A minibinder for a nuclear transport factor 2 family protein

The target is a nuclear transport factor 2 family protein from Mucilaginibacter.

Target sequence: MKKKILITCLMWVLGGALVNATPDREGRMYDKVIKTFIESHMTSAYQKLNSVLADNAVFKLSRGEGILVQTKSALVEQLKKEPAINQNCDYSYDIMAESDAIVIAKVNFFYPDGVQENYLMLERNPDKEWKIANVYKMFPAKQEVNDTRGLVSK

Starting binder sequence: GVKETLRNLGKMNQSEQADALFELLDAIRKAAEEDPENAEKYDREEEAVLMLYRVAMFLGPLTDESIERAIEYLREGE

Folding the sequences together gives this model.
């Protein structure tokens, strides 16, 4: 079994911290990083993606028992070759955990046929810039629908 | 074959595409281990699948254009 989804374990960390701090400039800076990540997805903007990923960032896709790892460079170089497309999806994001140097955010892209869940691990580097150090991408394997009787047909 | 599997991706949703690409990648890698004399063929097949998997991993449902690009990449190696 190699299905070690660290993101799930991290969600349990959220239960104890009630920080109602006024937004500071560092909070706004990581917020801009998350929004730029979303924009890069929504418009296939590989330059925006490149700008917000740490140099050694990786994407990990969990599928069944396997994990496929893609480096920043492999992903960005592939996106350069793709036509620019605008995604037909809605999005949301939430801050799951926050410290002075680490932010964990969940970004969801809602498509008609499913949701792409992305857990972003952001870190502040020594130059006080926020970058995405890792992205964990999941498709929920079994979505529960409260009323599926009218939606069973193809 | 690999090309036929790729042609079918356009009929799938994003979750099905990811499953199909992952299974195909695994099958190609196993075939390469069992048949090292055809390494160049399997390397090209693997790269075609990875081209699509990178797009699917980041962008979501594959377009017909992306699928056809991977198929053409395979044809160029024949």
């Amino acid at each position: 079994m190699k299905k070690k989804i660290l993101i799930t374990c991290l969600m349990w960390v959220l239960g104890g911290a009630l920080v109602n701090a006024t937004p500071d400039r560092e909070g706004r800076m990581y917020d801009k990083v998350i929004k730029t990540f979303i924009e890069s997805h929504m418009t296939s903007a590989y330059q925006k993606l490149n700008s917000v990923l740490a140099d050694n960032a990786v994407f990990k896709l969990s599928r069944g028992e396997g994990i496929l790892v893609q480096t920043k460079s492999a992903l960005v170089e592939q996106l350069k070759k793709e036509p620019a497309i605008n995604q037909n999806c809605d999005y949301s994001y939430d801050i799951m955990a926050e410290s002075d140097a680490i932010v964990i955010a969940k970004v969801n892209f809602f498509y008609p046929d499913g949701v792409q869940e992305n857990y972003l691990m952001l870190e502040r580097n020594p130059d006080k810039e926020w970058k995405i150090a890792n992205v964990y991408k999941m498709f929920p394997a079994k979505q529960e629908v409260n009323d599926t009787r009218g939606l069973v047909s193809k | 074959g690999v090309k036929e599997t790729l042609r079918n991706l356009g009929k799938m949703n994003q979750s099905e595409q990811a499953d199909a690409l992952f299974e195909l990648l695994d099958a190609i890698r196993k075939a390469a281990e069992e048949d090292p004399e055809n390494a160049e063929k399997y390397d090209r097949e693997e790269e075609a699948v990875l081209m699509l998997y990178r797009v699917a991993m980041f962008l979501g449902p594959l377009t017909d254009e992306s699928i056809e690009r991977a198929i053409e990449y395979l044809r160029e190696g024949e």

All structures and effects on binding here are computed rather than measured, and may be mistaken.

Round 1. Changing Met57 to Tyr, in the binder's third helix, is predicted to be tolerated. Methionine lies against the target's Phe59, Leu61 and Gln70 and makes a backbone hydrogen bond to Lys137. Tyrosine gives up that bond and rests against Leu61, Lys137 and Phe139, apparently an even trade. The starting design remains the reference, the best design so far.

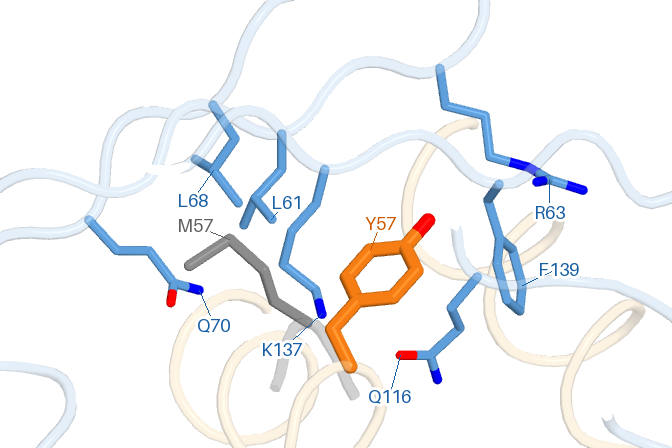
Met57 to Tyr, with the old side chain in gray, the new one in orange and target residues, including Leu61, Gln70, Lys137 and Phe139, in blue. Each close-up shows one of several predicted models, with close polar atoms joined by dashes; some don't hold up in repeat predictions, and the text doesn't count them.

Round 2. Leu59 to Val, in the loop after the third helix, leaves predicted affinity about the same. Both side chains touch the target's Leu79, but valine exchanges Ser44 for Glu82 and adds a backbone hydrogen bond to Gln87. Some contacts elsewhere are lost, which may offset the gain. Leu59 stays.

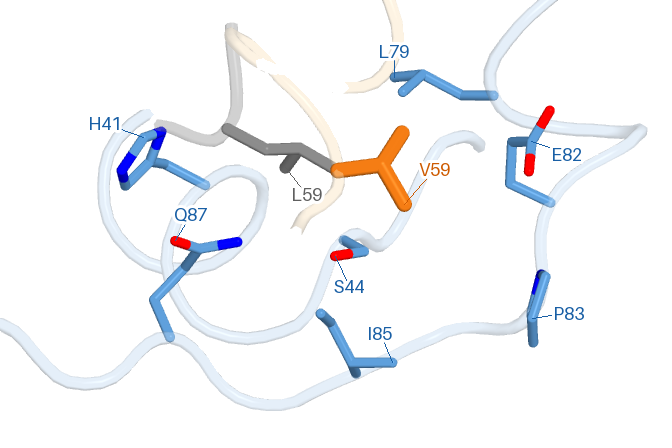
Leu59 to Val, with target Ser44, Leu79, Glu82 and Gln87.

Round 3. Gln14 to Thr, in the second helix, is expected neither to help nor to hurt. Glutamine touches the target's Tyr111 and Phe139 and hydrogen bonds to Gln116 and, through backbone, to Asp113. The shorter threonine only grazes Asp113. The contacts do not explain why this costs so little, and the reference is unchanged.

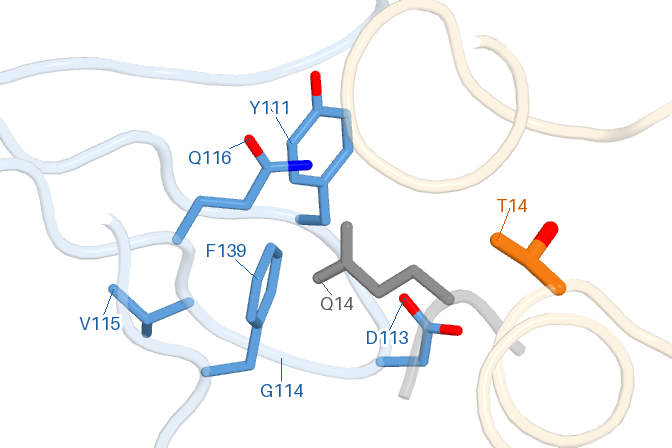
Gln14 to Thr, with target Tyr111, Asp113, Gln116 and Phe139.

Round 4. With Ser66 changed to Thr in the fourth helix, predicted binding holds steady. Serine hydrogen bonds to the target's Glu82, whereas threonine hardly reaches it. The binder's Arg69 keeps its salt bridge to that glutamate, perhaps making the serine's bond dispensable here. Threonine is not adopted.

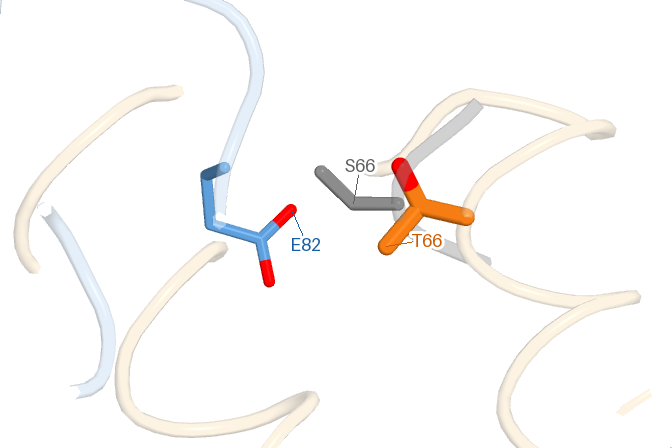
Ser66 to Thr, with target Glu82.

Round 5. Gln14 to Lys is predicted to be tolerated. Lysine keeps the backbone bond to the target's Asp113 and the contact with Tyr111, but leaves Phe139 and touches Gln116 without bonding to it. As with threonine, this reference seems to depend little on the glutamine's amide. Gln14 stays.

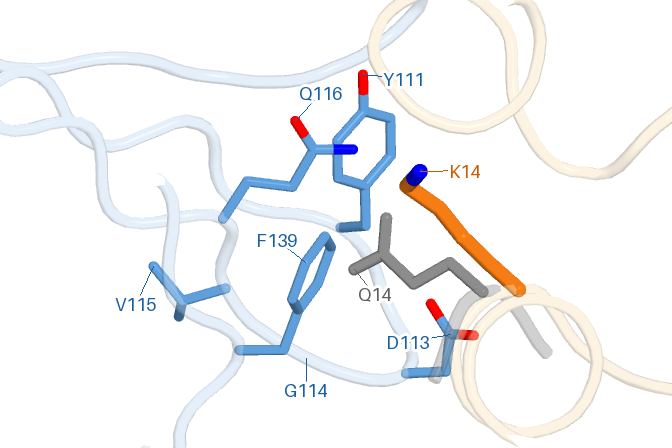
Gln14 to Lys, with target Tyr111, Asp113, Gln116 and Phe139.

Round 6. Phe58 to His, at the end of the third helix, has little effect on predicted affinity. Phenylalanine sits in a largely hydrophobic pocket formed by the target's Phe37, Ser40, His41, Leu49, Phe59, Leu75 and Leu79, with a backbone hydrogen bond to His41. Histidine keeps only Phe59 and Leu75, touches Lys137 and hydrogen bonds to Gln70. The new polar bond may compensate for the lost packing. The reference stands.

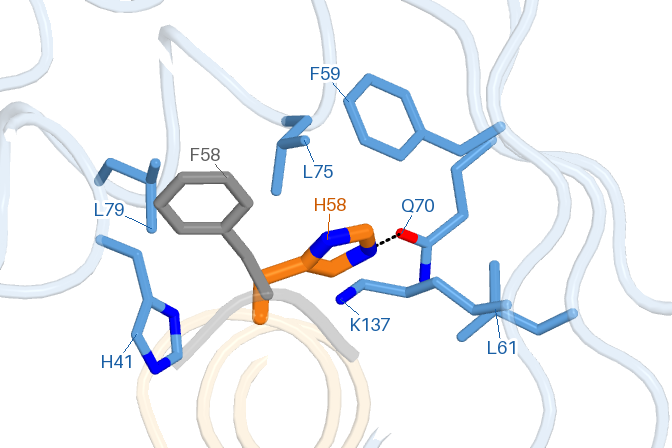
Phe58 to His, with target His41, Phe59, Gln70, Leu75 and Lys137.

Round 7. Phe58 to Leu makes predicted binding much stronger. Leucine reaches less of the pocket, but keeps the backbone bond to the target's His41 and nestles against Leu75 and Leu79. The binder's Met57 gains contact with target Leu68 and Leu75, and its Ser15 bonds to the backbone of Phe139. A compact aliphatic side chain may let the helix settle better than either ring does, so more contacts at one position need not mean a better fit. This design becomes the reference.

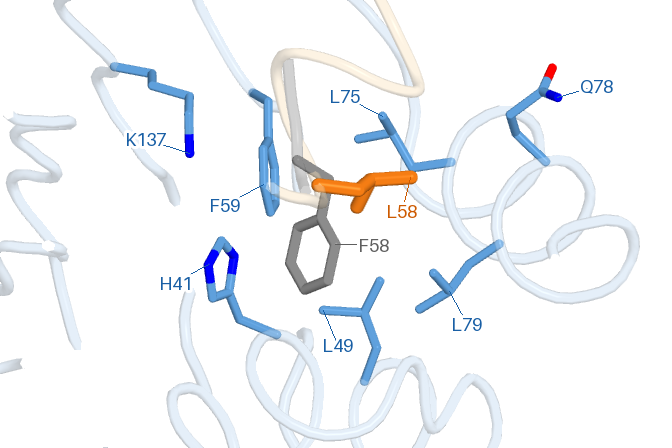
Phe58 to Leu, with target His41, Leu49, Phe59, Leu75 and Leu79.

Round 8. Ala56 to Ser, in the third helix, is predicted to be advantageous. Alanine only brushes the target's Gln116, Lys137 and Phe139, and serine adds just a faint contact with Leu61. A hydroxyl may suit these partly polar surroundings, but it forms no new bond to the target, so the contacts leave the gain unexplained. Ser56 joins Leu58 in the reference.

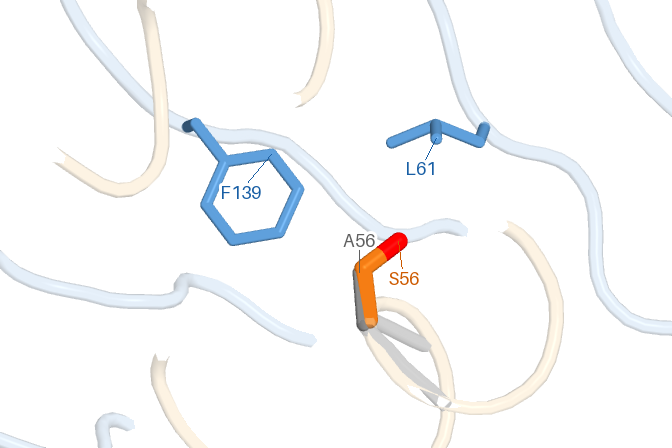
Ala56 to Ser, with target Leu61 and Phe139.

Round 9. Predicted affinity is essentially unchanged when Met51 in the third helix becomes Gln. In this reference, methionine scarcely meets the target's Gln78. Glutamine lies closer against it without forming a hydrogen bond, which suggests a peripheral position that accepts either polarity. Met51 is kept.

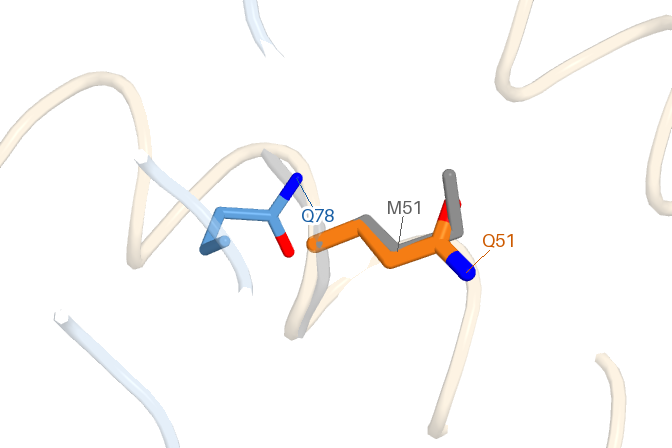
Met51 to Gln, with target Gln78.

Round 10. Asn13 to Gln, in the loop before the second helix, is expected to hurt badly. Asparagine rests against the target's Asp113, and the longer glutamine nearly loses touch with it. The binder's Ser15 also loses a hydrogen bond to target Arg63, while its Gln14 and Met57 lose packing with Gln116 and Leu68, respectively. Asparagine often caps the start of a helix, and may be positioning this one. It stays.

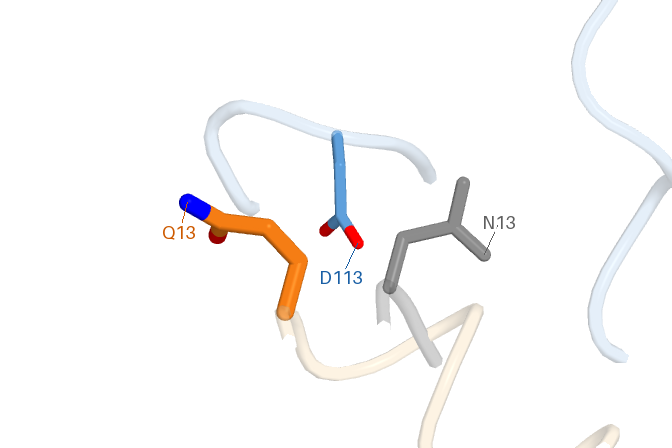
Asn13 to Gln, with target Asp113.

Round 11. Ser56 to Met is predicted to be tolerated. Where serine makes only glancing contacts, methionine lies against the target's Phe139. There seems to be room for a longer, flexible side chain, though filling it brings no clear predicted benefit. The reference keeps serine.

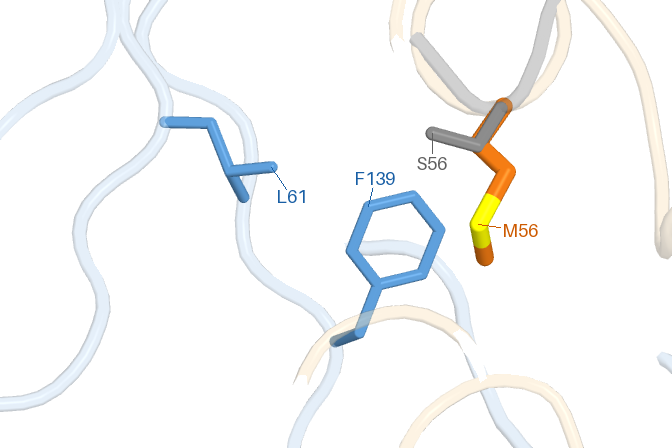
Ser56 to Met, with target Leu61 and Phe139.

Round 12. With Gln14 changed to Ser, predicted affinity decreases sharply. Glutamine now makes side-chain hydrogen bonds to both Asp113 and Gln116 of the target, besides the backbone bond to Asp113. Serine retains only contact with Phe139. Threonine, also short, was tolerated in the starting design, so the glutamine may have become more important as the interface shifted. Gln14 is retained.

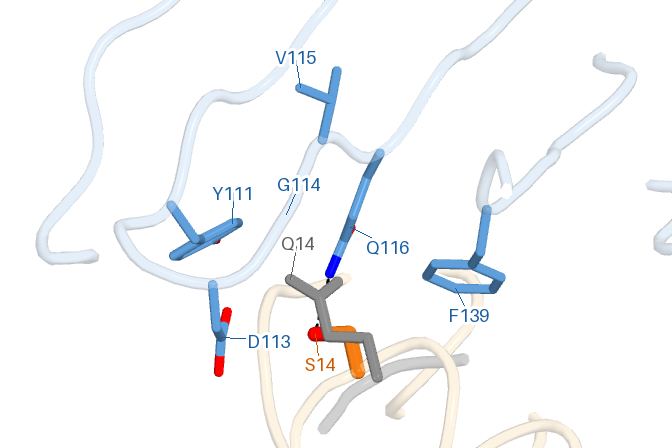
Gln14 to Ser, with target Asp113, Gln116 and Phe139.

Round 13. Leu50 to Gln, in the third helix, is predicted to be very damaging. Leucine just skims the target's Leu68 and Gln70, while glutamine hydrogen bonds to Gln70. Farther away, however, the binder's Gln14 loses its side-chain bond to target Asp113, and its Gly60 loses a backbone bond to target Gln87. The new bond may come at the price of shifting the binder, or leucine may support the binder's own fold. Leu50 stays.

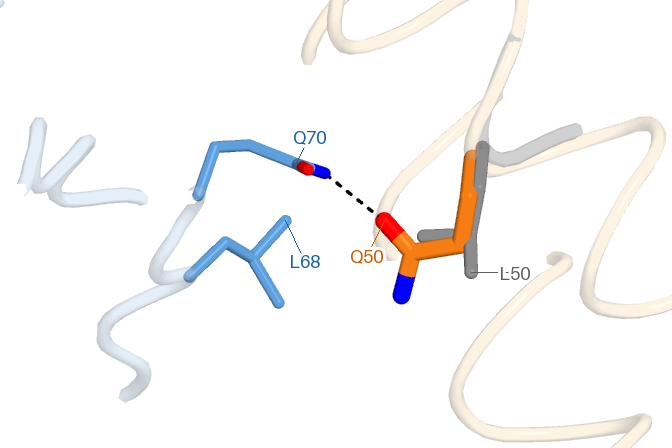
Leu50 to Gln, with target Leu68 and Gln70.

Round 14. Gln14 to Glu makes predicted binding far weaker. Glutamate still bonds to the target's Gln116 and touches Phe139, but all hydrogen bonding to Asp113 disappears, as does the bond from the binder's Gly60 to target Gln87. Glutamate has nearly the shape of glutamine, but its charged side chain cannot donate a hydrogen bond and probably repels the aspartate. The reference is unchanged.

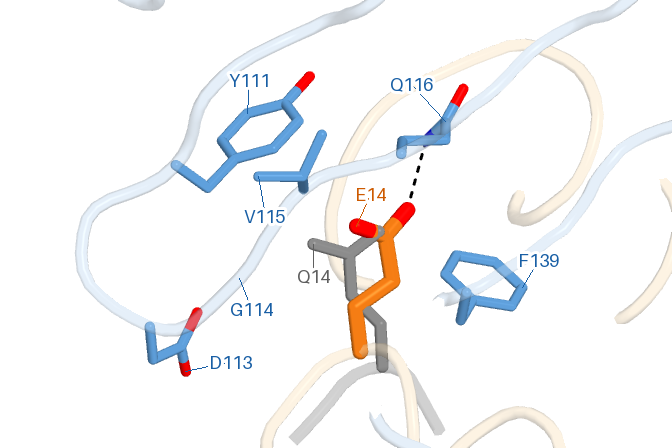
Gln14 to Glu, with target Asp113, Gln116 and Phe139.

Round 15. Tyr53 to Val, in the third helix, is expected to help. Tyrosine covers the target's Leu61 and Leu68, whereas valine touches only Leu68. The binder's Phe22, on the second helix, now reaches target Leu61, Ser62 and Ile67. Removing the bulky ring plausibly lets this neighbor lie more fully along the target's strands. Val53 is carried into the reference.

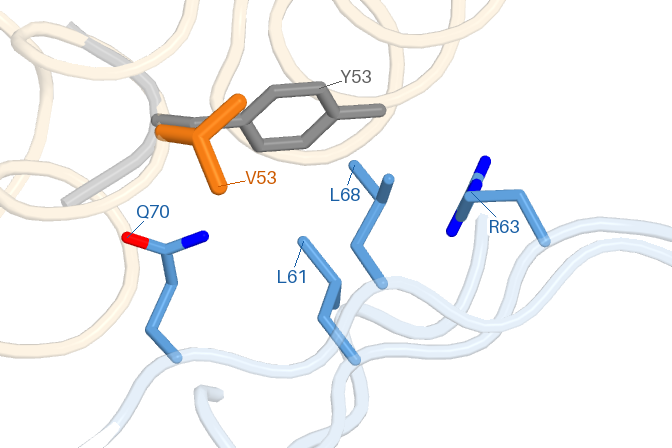
Tyr53 to Val, with target Leu61, Arg63, Leu68 and Gln70.

Round 16. Asn13 to His brings a large decrease in predicted affinity. Histidine still touches the target's Asp113, so that contact alone is not enough. As in round 10, the binder's Ser15 loses a hydrogen bond to target Arg63, and here its Phe22 also withdraws from Ser62 and Ile67. Both results fit a role for asparagine in placing the second helix. Asn13 remains.

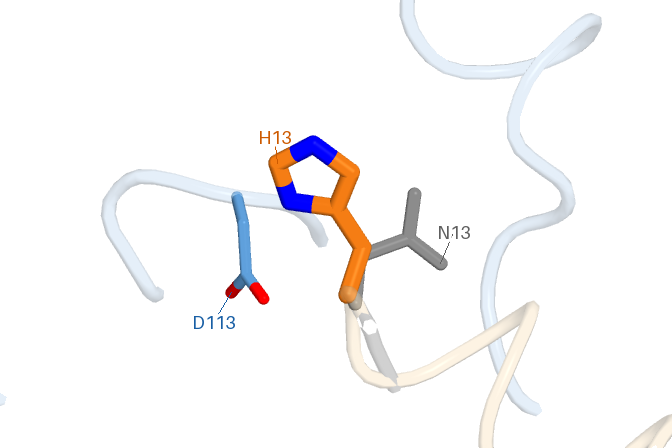
Asn13 to His, with target Asp113.

Round 17. Ser56 to Glu is predicted to be damaging. Glutamate reaches the target's Phe139, as methionine did, so its charge is a likelier problem than its length. In the nearby binder loop, backbone bonds from Leu59 to target Gln116 and from Gly60 to target Gln87 are lost, although Leu59 picks up Gln87. The binder's Ser66 also lets go of target Glu82. Serine stays.

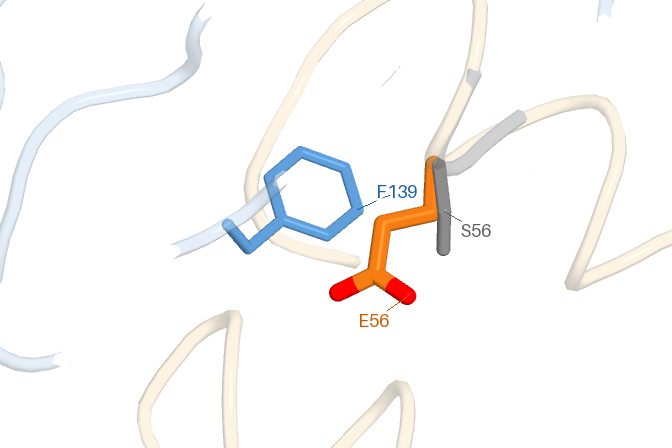
Ser56 to Glu, with target Phe139.

Round 18. When Gly60, in the loop after the third helix, becomes Val, predicted binding is much weaker. Glycine makes a backbone hydrogen bond to the target's Gln87, which valine only grazes, and the binder's Phe22 and Met57 lose some packing too. The loop may need a backbone shape that glycine adopts easily and a branched residue resists. Gly60 is kept.

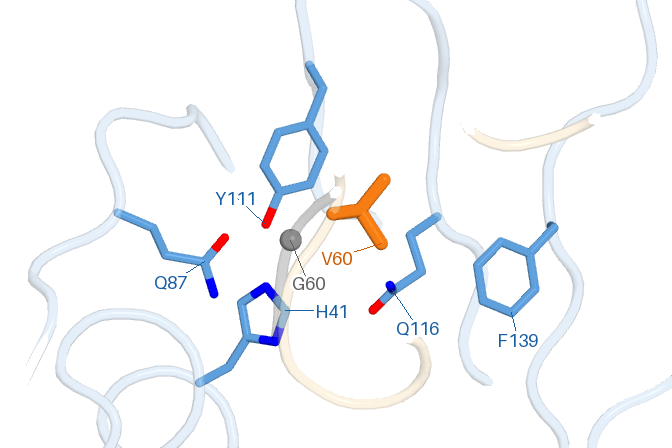
Gly60 to Val, with target His41, Gln87, Tyr111 and Gln116.

The best design overall is the reference from round 15, combining Phe58 to Leu, Ala56 to Ser and Tyr53 to Val. Its predicted binding is much stronger than that of the starting design, and its interface is modelled with confidence.

Final binder sequence: GVKETLRNLGKMNQSEQADALFELLDAIRKAAEEDPENAEKYDREEEAVLMLVRVSMLLGPLTDESIERAIEYLREGE

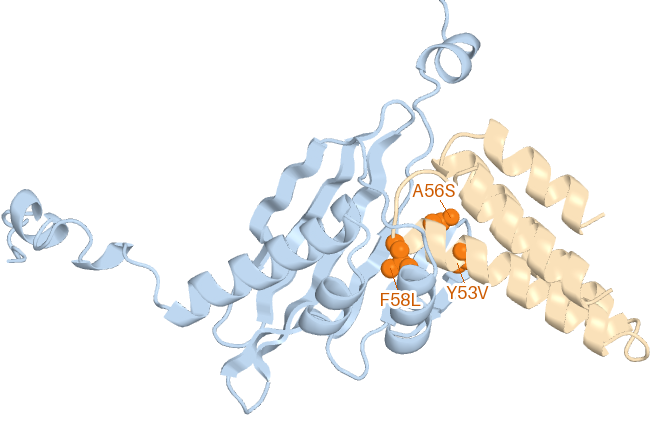
The final complex, with the target in pale blue, the binder in pale orange and the side chains that differ from the start as orange spheres.

For this target, the predictions favor a hydrophobic center with side chains of modest size. Binder position 58 does best with leucine, against the target's Leu75 and Leu79. Valine at binder position 53 appears to leave room for Phe22 along target Leu61 to Leu68, and the binder's Met57 spans Phe59, Leu61, Leu68 and Leu75. Binder position 56 favors an uncharged residue, either serine or methionine, over glutamate.

Around that center, the predictions favor keeping the binder's Asn13, its Gln14 for hydrogen bonds to target Asp113 and Gln116, its Gly60 for the backbone bond to target Gln87, and its Leu50. Salt bridges from binder Asp19 to target Arg63 and from binder Arg69 to target Glu82 persist, though neither binder residue is varied. Binder positions 51, 59 and 66 each accept the substitution tried. The predictions argue against aromatic rings at binder positions 53 and 58, larger residues at 13 and 60, serine or glutamate at 14, and a polar replacement at 50, even one that gains a hydrogen bond.